# Reading a nanobody interface one change at a time

The starting design was a 115-residue nanobody (VHH) directed against a peptidase inhibitor I78 family protein from Sphingomonas.

Target sequence: MIRFTALLLPVGLMACASYPAPMPGPARCSAGAVQGFVGRDARPRVVQNAKRRAGARDVRVIRPGQAVTMDFRSDRLNVEVDHRNNIRRLHCG

Starting nanobody: QLQLVESGGGLVQAGGSMRLSCAASRNIGDSNLGWHRQAPGKQRELVALIMGGITDYADSVKGRFTISRDNTKNTVYLQMNSLKVEDTAVYYCVALDGLTGGLYWGQGTQVTVSS

The two are predicted to dock like this:
């Protein structure tokens, strides 16, 4: 029959003074969920709200002409702004 | 699903040039695109990135490699000039869907630079 149902209670995690960090599935970013932020002033609170709404682990603000790191991160939200600090584009990367 | 197919690899003498192509199975206009390579016994490294209007390169290839894209053909290119033996690797096209964060890899194309 089924041995996998022996996971009835991860209660042992509750008995210790410290817990391991939650282990979600592969970290992802949903920029589709935050397209309504386009046009807003990229104040720190607005940027953090966009990050949370997108489900991203990290966020970066990209200014005109700014160099970016040489990496692809599926868990990071990029917030591209114009010269007035208004959000032009939100995308994962 | 997004499928990526690399082509254009092969054998080339040091100092030579080669252009890699990566055909995508659908529109890639909103994707962040790049080329990774993996040399024998080494870790995979990102050598070129194109993201919106931003391009960047690993220091080891700056001035020699150029990434570009043609959205009408759903294709990304890597132009490799002044090739060196240390450029020998399997080259992988990579795309990151800018809306979903989905990451897609091609199967790779071998580039061999002989001295």
């Amino acid at each position: 029959m089924i041995r996998f149902t022996a996971l009835l209670l991860p209660v042992g995690l509750m008995a210790c003074a410290s817990y391991p960090a939650p282990m979600p599935g592969p970290a992802r970013c949903s920029a589709g969920a935050v397209q309504g932020f386009v046009g807003r002033d990229a104040r720190p609170r607005v940027v953090q709200n966009a990050k949370r709404r997108a489900g991203a682990r990290d966020v970066r603000v990209i200014r005109p002409g700014q160099a970016v790191t040489m990496d692809f991160r599926s868990d990071r939200l990029n917030v591209e702004v114009d010269h007035r600090n208004n959000i032009r584009r939100l995308h994962c990367g | 699903q997004l499928q990526l197919v690399e082509s254009g690899g092969g054998l080339v003498q040091a100092g030579g040039s080669m252009r890699l192509s990566c055909a995508a199975s659908r529109n890639i206009g909103d994707s962040n695109l790049g080329w990774h390579r993996q040399a024998p016994g080494k870790q995979r490294e990102l050598v070129a990135l194109i993201m919106g209007g931003i391009t960047d390169y690993a220091d080891s290839v700056k001035g020699r490699f150029t990434i570009s894209r043609d959205n009408t053909k759903n294709t990304v290119y890597l132009q490799m000039n002044s090739l060196k033996v240390e450029d020998t690797a399997v080259y992988y096209c990579v795309a990151l869907d800018g809306l979903t964060g989905g990451l897609y890899w091609g199967q790779g194309t071998q580039v061999t630079v002989s001295s």

All structures and outcomes here came from comparing computer predictions, and none was measured. Residues are numbered sequentially along each chain, not by an antibody scheme.

In the starting model, the nanobody gathered Asn32 of CDR1, Leu49 of CDR2, and Val94 and Leu96 of CDR3 around the target's Phe72. Its framework residue Leu46 joined Leu49 and Asp56 against target Met70, while its Met51 rested on target Val68 and His91. Hydrogen bonds ran from Asn32 to target His91 and the Cys92 backbone. The CDR3 backbone also paired with the target's, Gly98 bonding to Cys92 and Leu99 to Ala31 and Gly32.

Each step made one change to the working design, meaning the best nanobody up to that point, and was judged against it.

## 1. Leu103Asn

Leu103Asn in the binder weakened predicted binding to the target. This CDR3 leucine had only grazed target Phe72, yet with asparagine the nanobody could not be placed reliably. A polar amide may be a poor neighbour for the aromatic ring, but so light a contact hardly explains the result. Leu103 stayed.

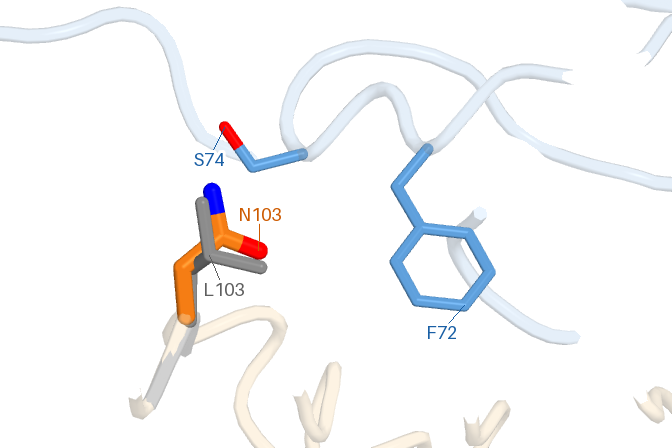
Leu103Asn overlaid on the earlier pose near target Phe72 and Ser74, with the old side chain gray, the new one orange and target residues blue. Here and below, any dashes link polar atoms that lie close in one sampled model; some don't hold up in repeat predictions, and the text doesn't count them.

## 2. Leu96Trp

When it came to Leu96Trp, modelled binding got worse. Leu96 in CDR3 had lain against target Phe72, Arg73, Ser74, Cys92 and Gly93, whereas the variant had no dependable pose. Tryptophan is also hydrophobic, but its rigid double ring was probably too large for this space. The change was dropped.

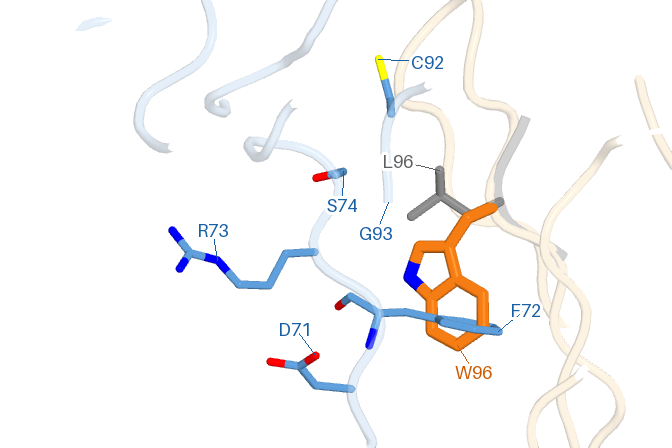
Leu96Trp overlaid on the earlier pose, with target Phe72, Arg73, Ser74, Cys92 and Gly93.

## 3. Met51Asp

Introducing Met51Asp into CDR2 decreased the binder's predicted affinity. Methionine had covered target Val68 and His91, and with aspartate the arrangement of the complex became uncertain. A short, charged side chain would likely give up that nonpolar contact and be costly to remove from water. The working design kept Met51.

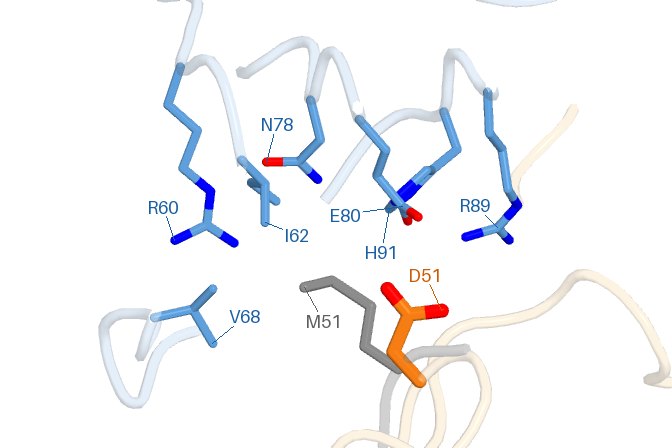
Met51Asp overlaid on the earlier pose, with target residues including Val68, Glu80 and His91.

## 4. Leu49Lys

Variant Leu49Lys showed a loss in computed affinity. The CDR2 leucine had nestled against target Met70 and Phe72, but no convincing complex emerged with lysine. Both target side chains are hydrophobic, so burying a charge between them was a plausible cause. The change was set aside.

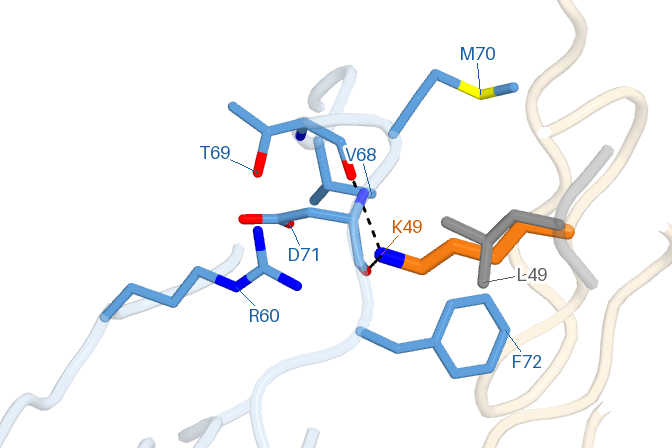
Leu49Lys beside target Val68, Met70 and Phe72.

## 5. Asp56Asn

Asp56Asn in the binder greatly strengthened predicted binding. Aspartate at this CDR2 position had leaned on target Met70. Asparagine kept that contact and added a hydrogen bond to the backbone of target Val68. Over in CDR3, the backbone of Gly101 gained a hydrogen bond to target Ser74.

The two side chains are nearly the same size, but asparagine is neutral and can donate a hydrogen bond, which a charged aspartate cannot. That probably suited a nonpolar patch with exposed backbone. Asn56 entered the working design.

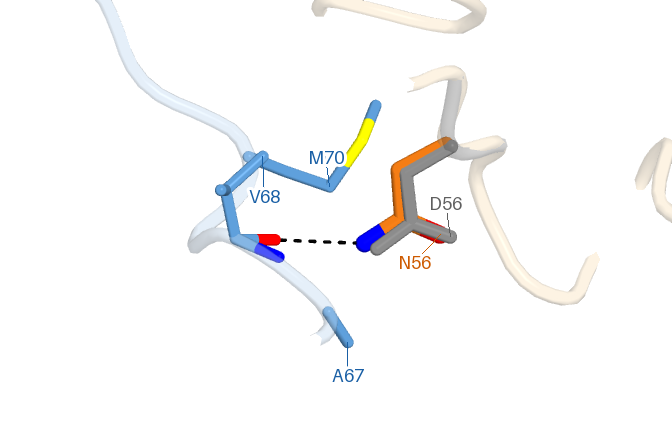
Asp56Asn near target Ala67, Val68 and Met70, with the old binder overlaid on the new pose.

## 6. Gly98Ile

With Gly98Ile, modelled binding got much worse. Gly98 in CDR3 had formed a main-chain hydrogen bond with target Cys92, and the isoleucine variant could not be positioned with confidence. Glycine allows backbone angles that a branched residue resists, so the loop may have needed that freedom. Gly98 was retained.

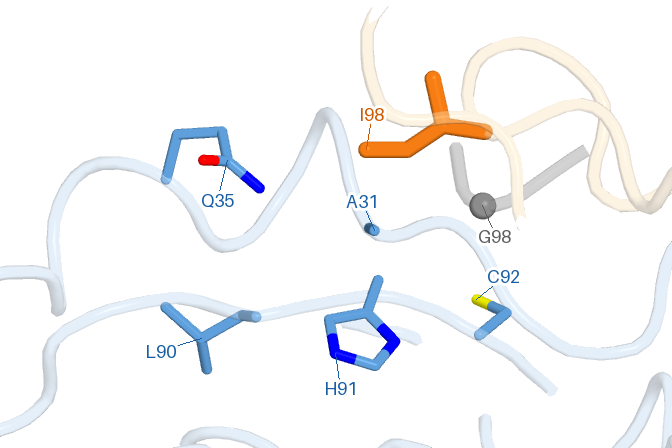
Gly98Ile among target Ala31, Gln35, Leu90, His91 and Cys92.

## 7. Gly53Ser

Introducing Gly53Ser left predicted affinity essentially unchanged. Neither residue made a lasting contact with the target from this CDR2 position. There was apparently room for a small polar side chain but little for it to gain, and the change was not carried forward.

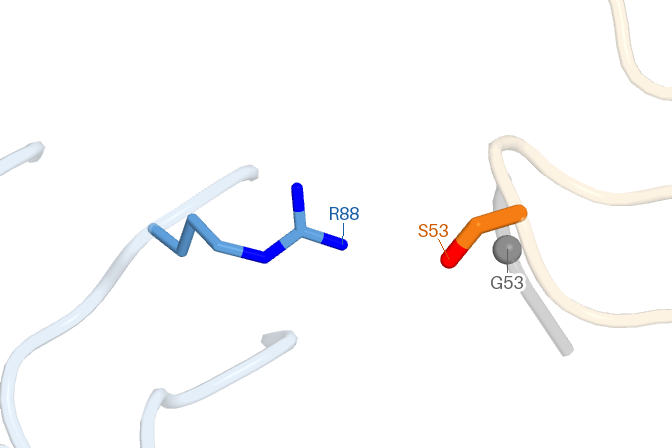
Gly53Ser shown with target Arg88.

## 8. Ile54Ser

Variant Ile54Ser came out with lower computed affinity. Both residues touched target Val68 from CDR2, so the partner stayed the same. Serine offers much less nonpolar surface to a valine, which may have made the contact less useful. Ile54 remained.

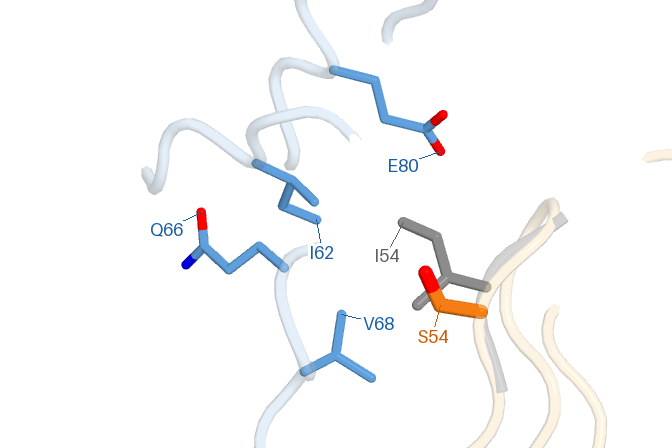
Ile54Ser near target Ile62, Gln66, Val68 and Glu80.

## 9. Tyr57Leu

Tyr57Leu in the binder left predicted binding about as it was. Tyrosine and leucine each just brushed target Met70, suggesting that the aromatic ring at this CDR2 position added little to the interface. The working design kept tyrosine.

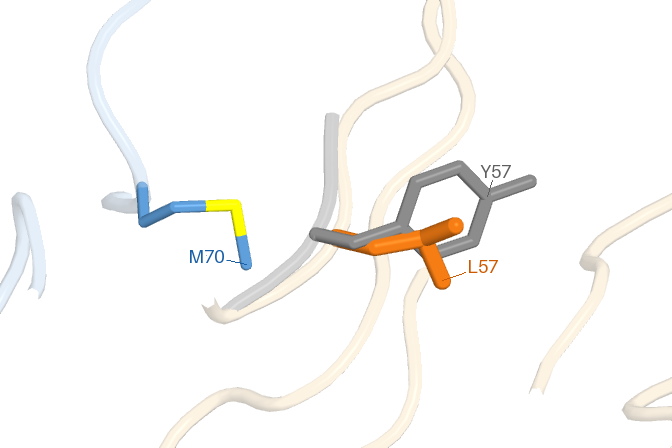
Tyr57Leu beside target Met70.

## 10. Leu99Tyr

As for Leu99Tyr, modelled binding stayed roughly where it was. The side-chain contact of this CDR3 residue moved from target Ala31 to Gly32 and Gln35, while its main-chain hydrogen bond with Ala31 persisted. One contact seems to have been traded for another of similar worth. Leu99 stayed in place.

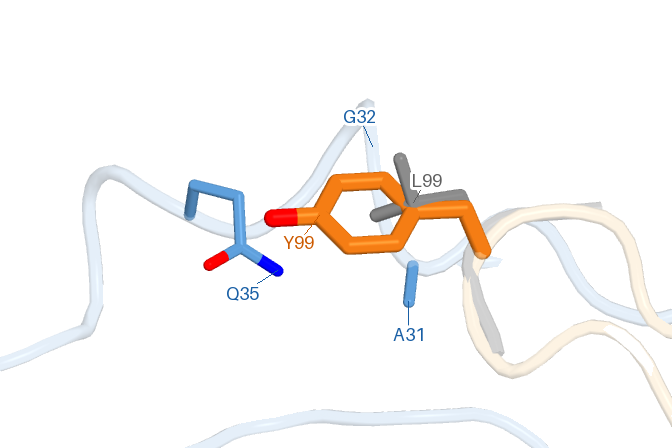
Leu99Tyr alongside target Ala31, Gly32 and Gln35.

## 11. Leu96Asp

Introducing Leu96Asp sharply decreased predicted affinity. In the working design, Leu96 had contacted target Phe72, Arg73, Cys92 and Gly93, but aspartate yielded no trustworthy pose. A nearby arginine does not guarantee a salt bridge, and the cost of putting a charge against Phe72 probably dominated. The change was discarded.

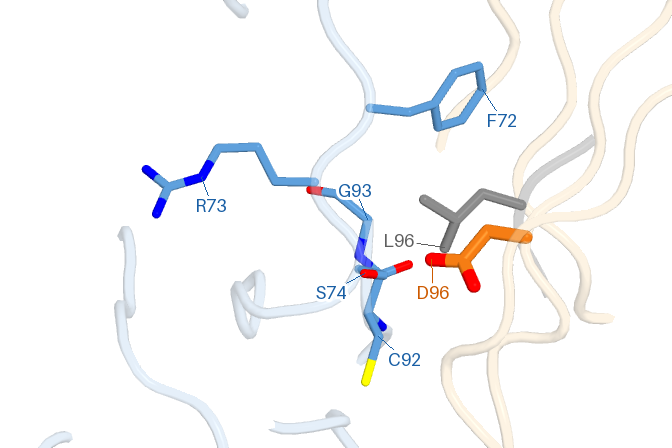
Leu96Asp with target Phe72, Arg73, Ser74, Cys92 and Gly93.

## 12. Met51Leu

Variant Met51Leu showed a gain in computed affinity. Leucine preserved methionine's contacts with target Val68 and His91 and also reached Phe72. Elsewhere, binder Ile54 picked up target Ile62, while binder Leu96 lost touch with target Arg73.

Unlike the aspartate tried here earlier, leucine kept the position hydrophobic, and its branched, less flexible shape may have filled the space better than methionine. Leu51 joined Asn56 in the working design.

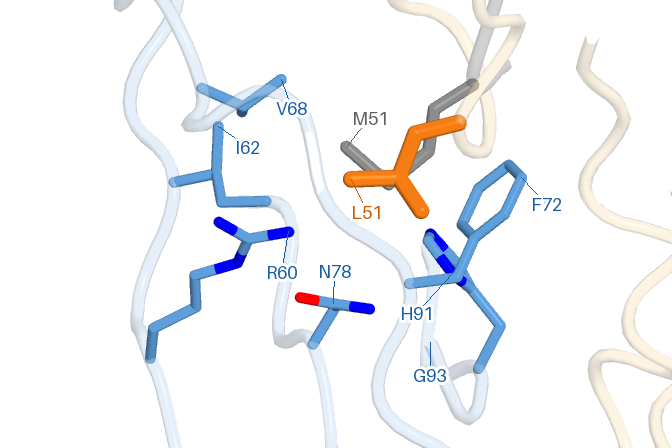
Met51Leu among target Ile62, Val68, Phe72 and His91.

## 13. Leu96Val

Leu96Val in the binder strengthened predicted binding. Leucine had touched target Phe72, Cys92 and Gly93, whereas valine touched only Phe72. Binder Leu46 now met Phe72 as well, and Leu51 reached target Asn78, although Leu99 lost a main-chain hydrogen bond with target Gly32.

A smaller hydrophobic residue may have let the surrounding side chains settle closer, a reading consistent with the losses for bulky tryptophan and charged aspartate. Val96 was carried forward.

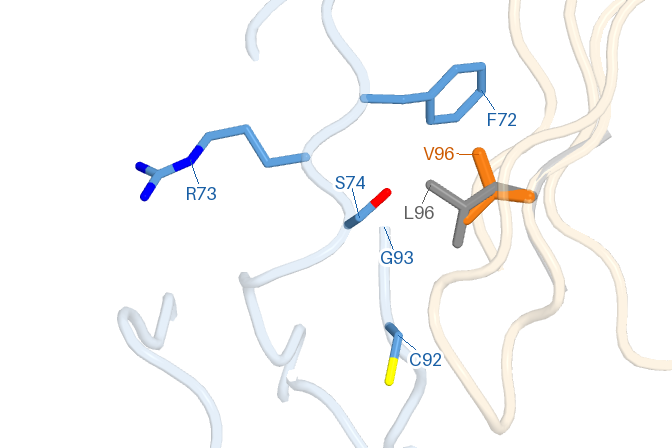
Leu96Val near target Phe72, Cys92 and Gly93.

## 14. Leu51Met

When it came to the reversal Leu51Met, modelled binding got worse. Methionine held on to target Val68 and His91 but lacked leucine's contacts with Phe72 and Asn78. Binder Ile54 also parted from target Ile62 and Glu80, and Gly101 lost its hydrogen bond to target Ser74. The preference for leucine therefore held with Val96 present, perhaps because it helped seat both CDR2 and CDR3. Leu51 was kept.

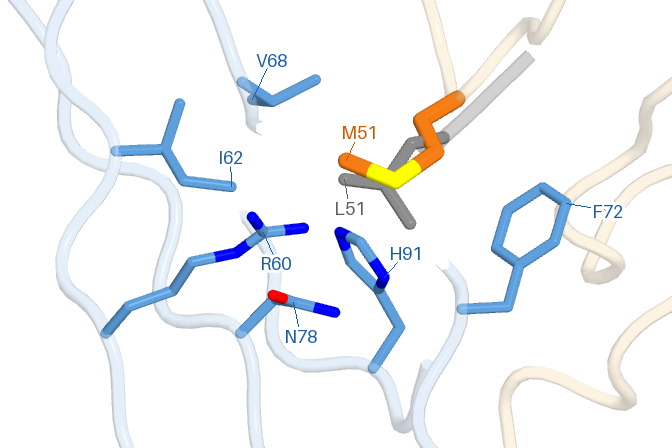
Leu51Met with target Ile62, Val68, Phe72, Asn78 and His91.

## 15. Gly98Ile

Introducing Gly98Ile into the updated working design greatly decreased predicted affinity. This time a pose was available, in which isoleucine kept the main-chain bond with target Cys92 and added a contact with His91. However, binder Ile54 lost target Glu80, and the bond from Gly101 to target Ser74 disappeared. Together with step 6, this suggested that accommodating isoleucine disturbed the wider fit, outweighing any local gain. Glycine stayed.

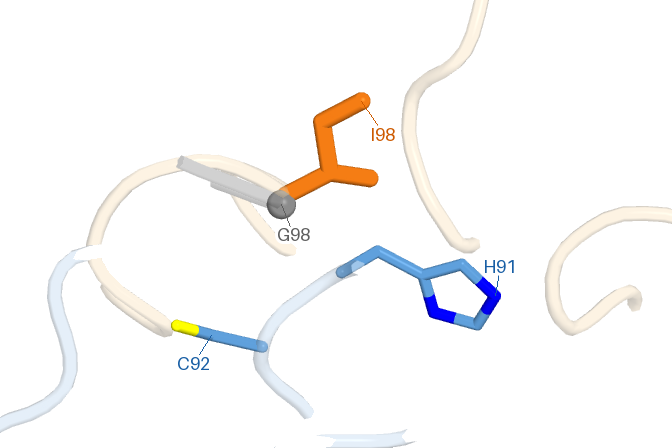
Gly98Ile beside target His91 and Cys92.

## 16. Tyr57His

Variant Tyr57His showed no appreciable change in computed affinity. Histidine, like tyrosine and leucine before it, made only glancing contact with target Met70. Similar results from such different side chains pointed to a tolerant position at the edge of the interface. The change was not adopted.

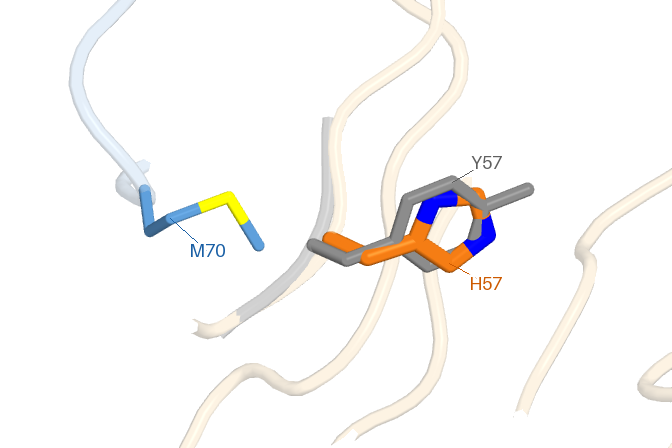
Tyr57His near target Met70, with the old binder overlaid on the new pose.

## 17. Gly101Leu

Gly101Leu in the binder severely weakened predicted binding. The glycine backbone had bonded to target Ser74, while leucine instead lay against target Ala27, Cys29 and Ser30. CDR3 also lost its main-chain bonds from Gly98 to target Cys92 and from Leu99 to target Ala31. The added side chain probably pushed the loop out of alignment, and the change was rejected.

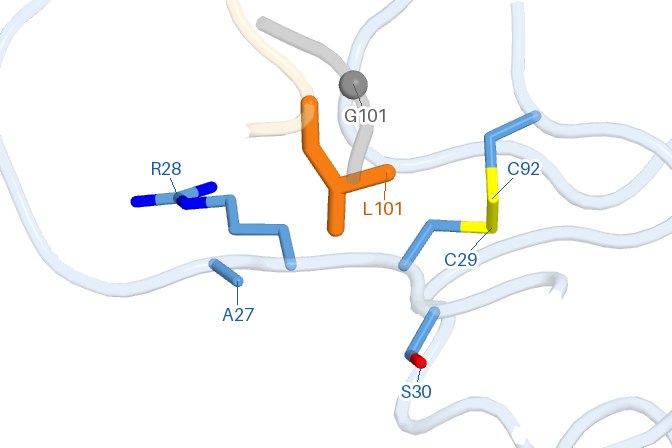
Gly101Leu with target Ala27, Cys29, Ser30 and Cys92, the old binder overlaid on the new pose.

## The final design and what this target wants

The best design carried Met51Leu, Asp56Asn and Leu96Val. It was predicted to bind far better than the start, and its interface was modelled with confidence.

Final nanobody: QLQLVESGGGLVQAGGSMRLSCAASRNIGDSNLGWHRQAPGKQRELVALILGGITNYADSVKGRFTISRDNTKNTVYLQMNSLKVEDTAVYYCVAVDGLTGGLYWGQGTQVTVSS

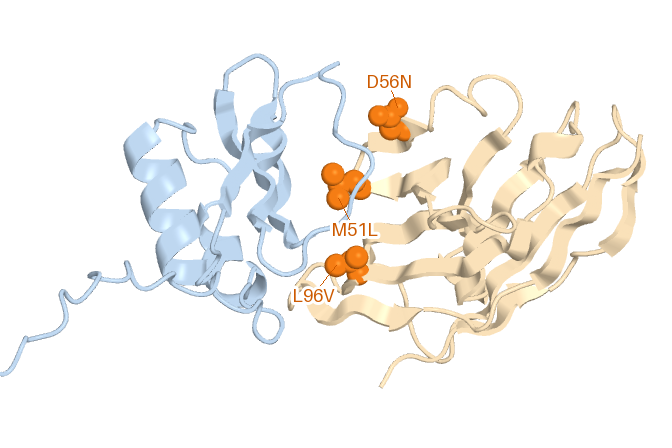
The whole final complex, with the target pale blue, the binder pale orange and the side chains changed by Met51Leu, Asp56Asn and Leu96Val as orange spheres.

The predictions favor a closely fitted hydrophobic surface over target Val68, Met70 and Phe72, supplied by binder Leu46, Leu49, Leu51, Ile54, Val94 and Val96. Shape mattered within that surface: leucine was preferred to methionine at 51, and valine to leucine at 96.

Around it, they favor neutral hydrogen-bonding groups. Binder Asn56, which bonded to the backbone of target Val68, gave the largest predicted gain. Binder Asn32 engaged target His91 and Cys92, though like Leu46 and Val94 it was never varied. The binder's backbone did the rest, linking Gly53 to target Glu80, Gly98 to Cys92, Leu99 to Ala31 and Gly101 to Ser74.

The predictions argue against charge at binder positions 49, 51, 56 and 96, a large ring at 96, small polar replacements for Ile54 or Leu103, and bulky replacements for Gly98 or Gly101. Positions 53, 57 and 99 tolerated the changes tried but gained nothing clear from them.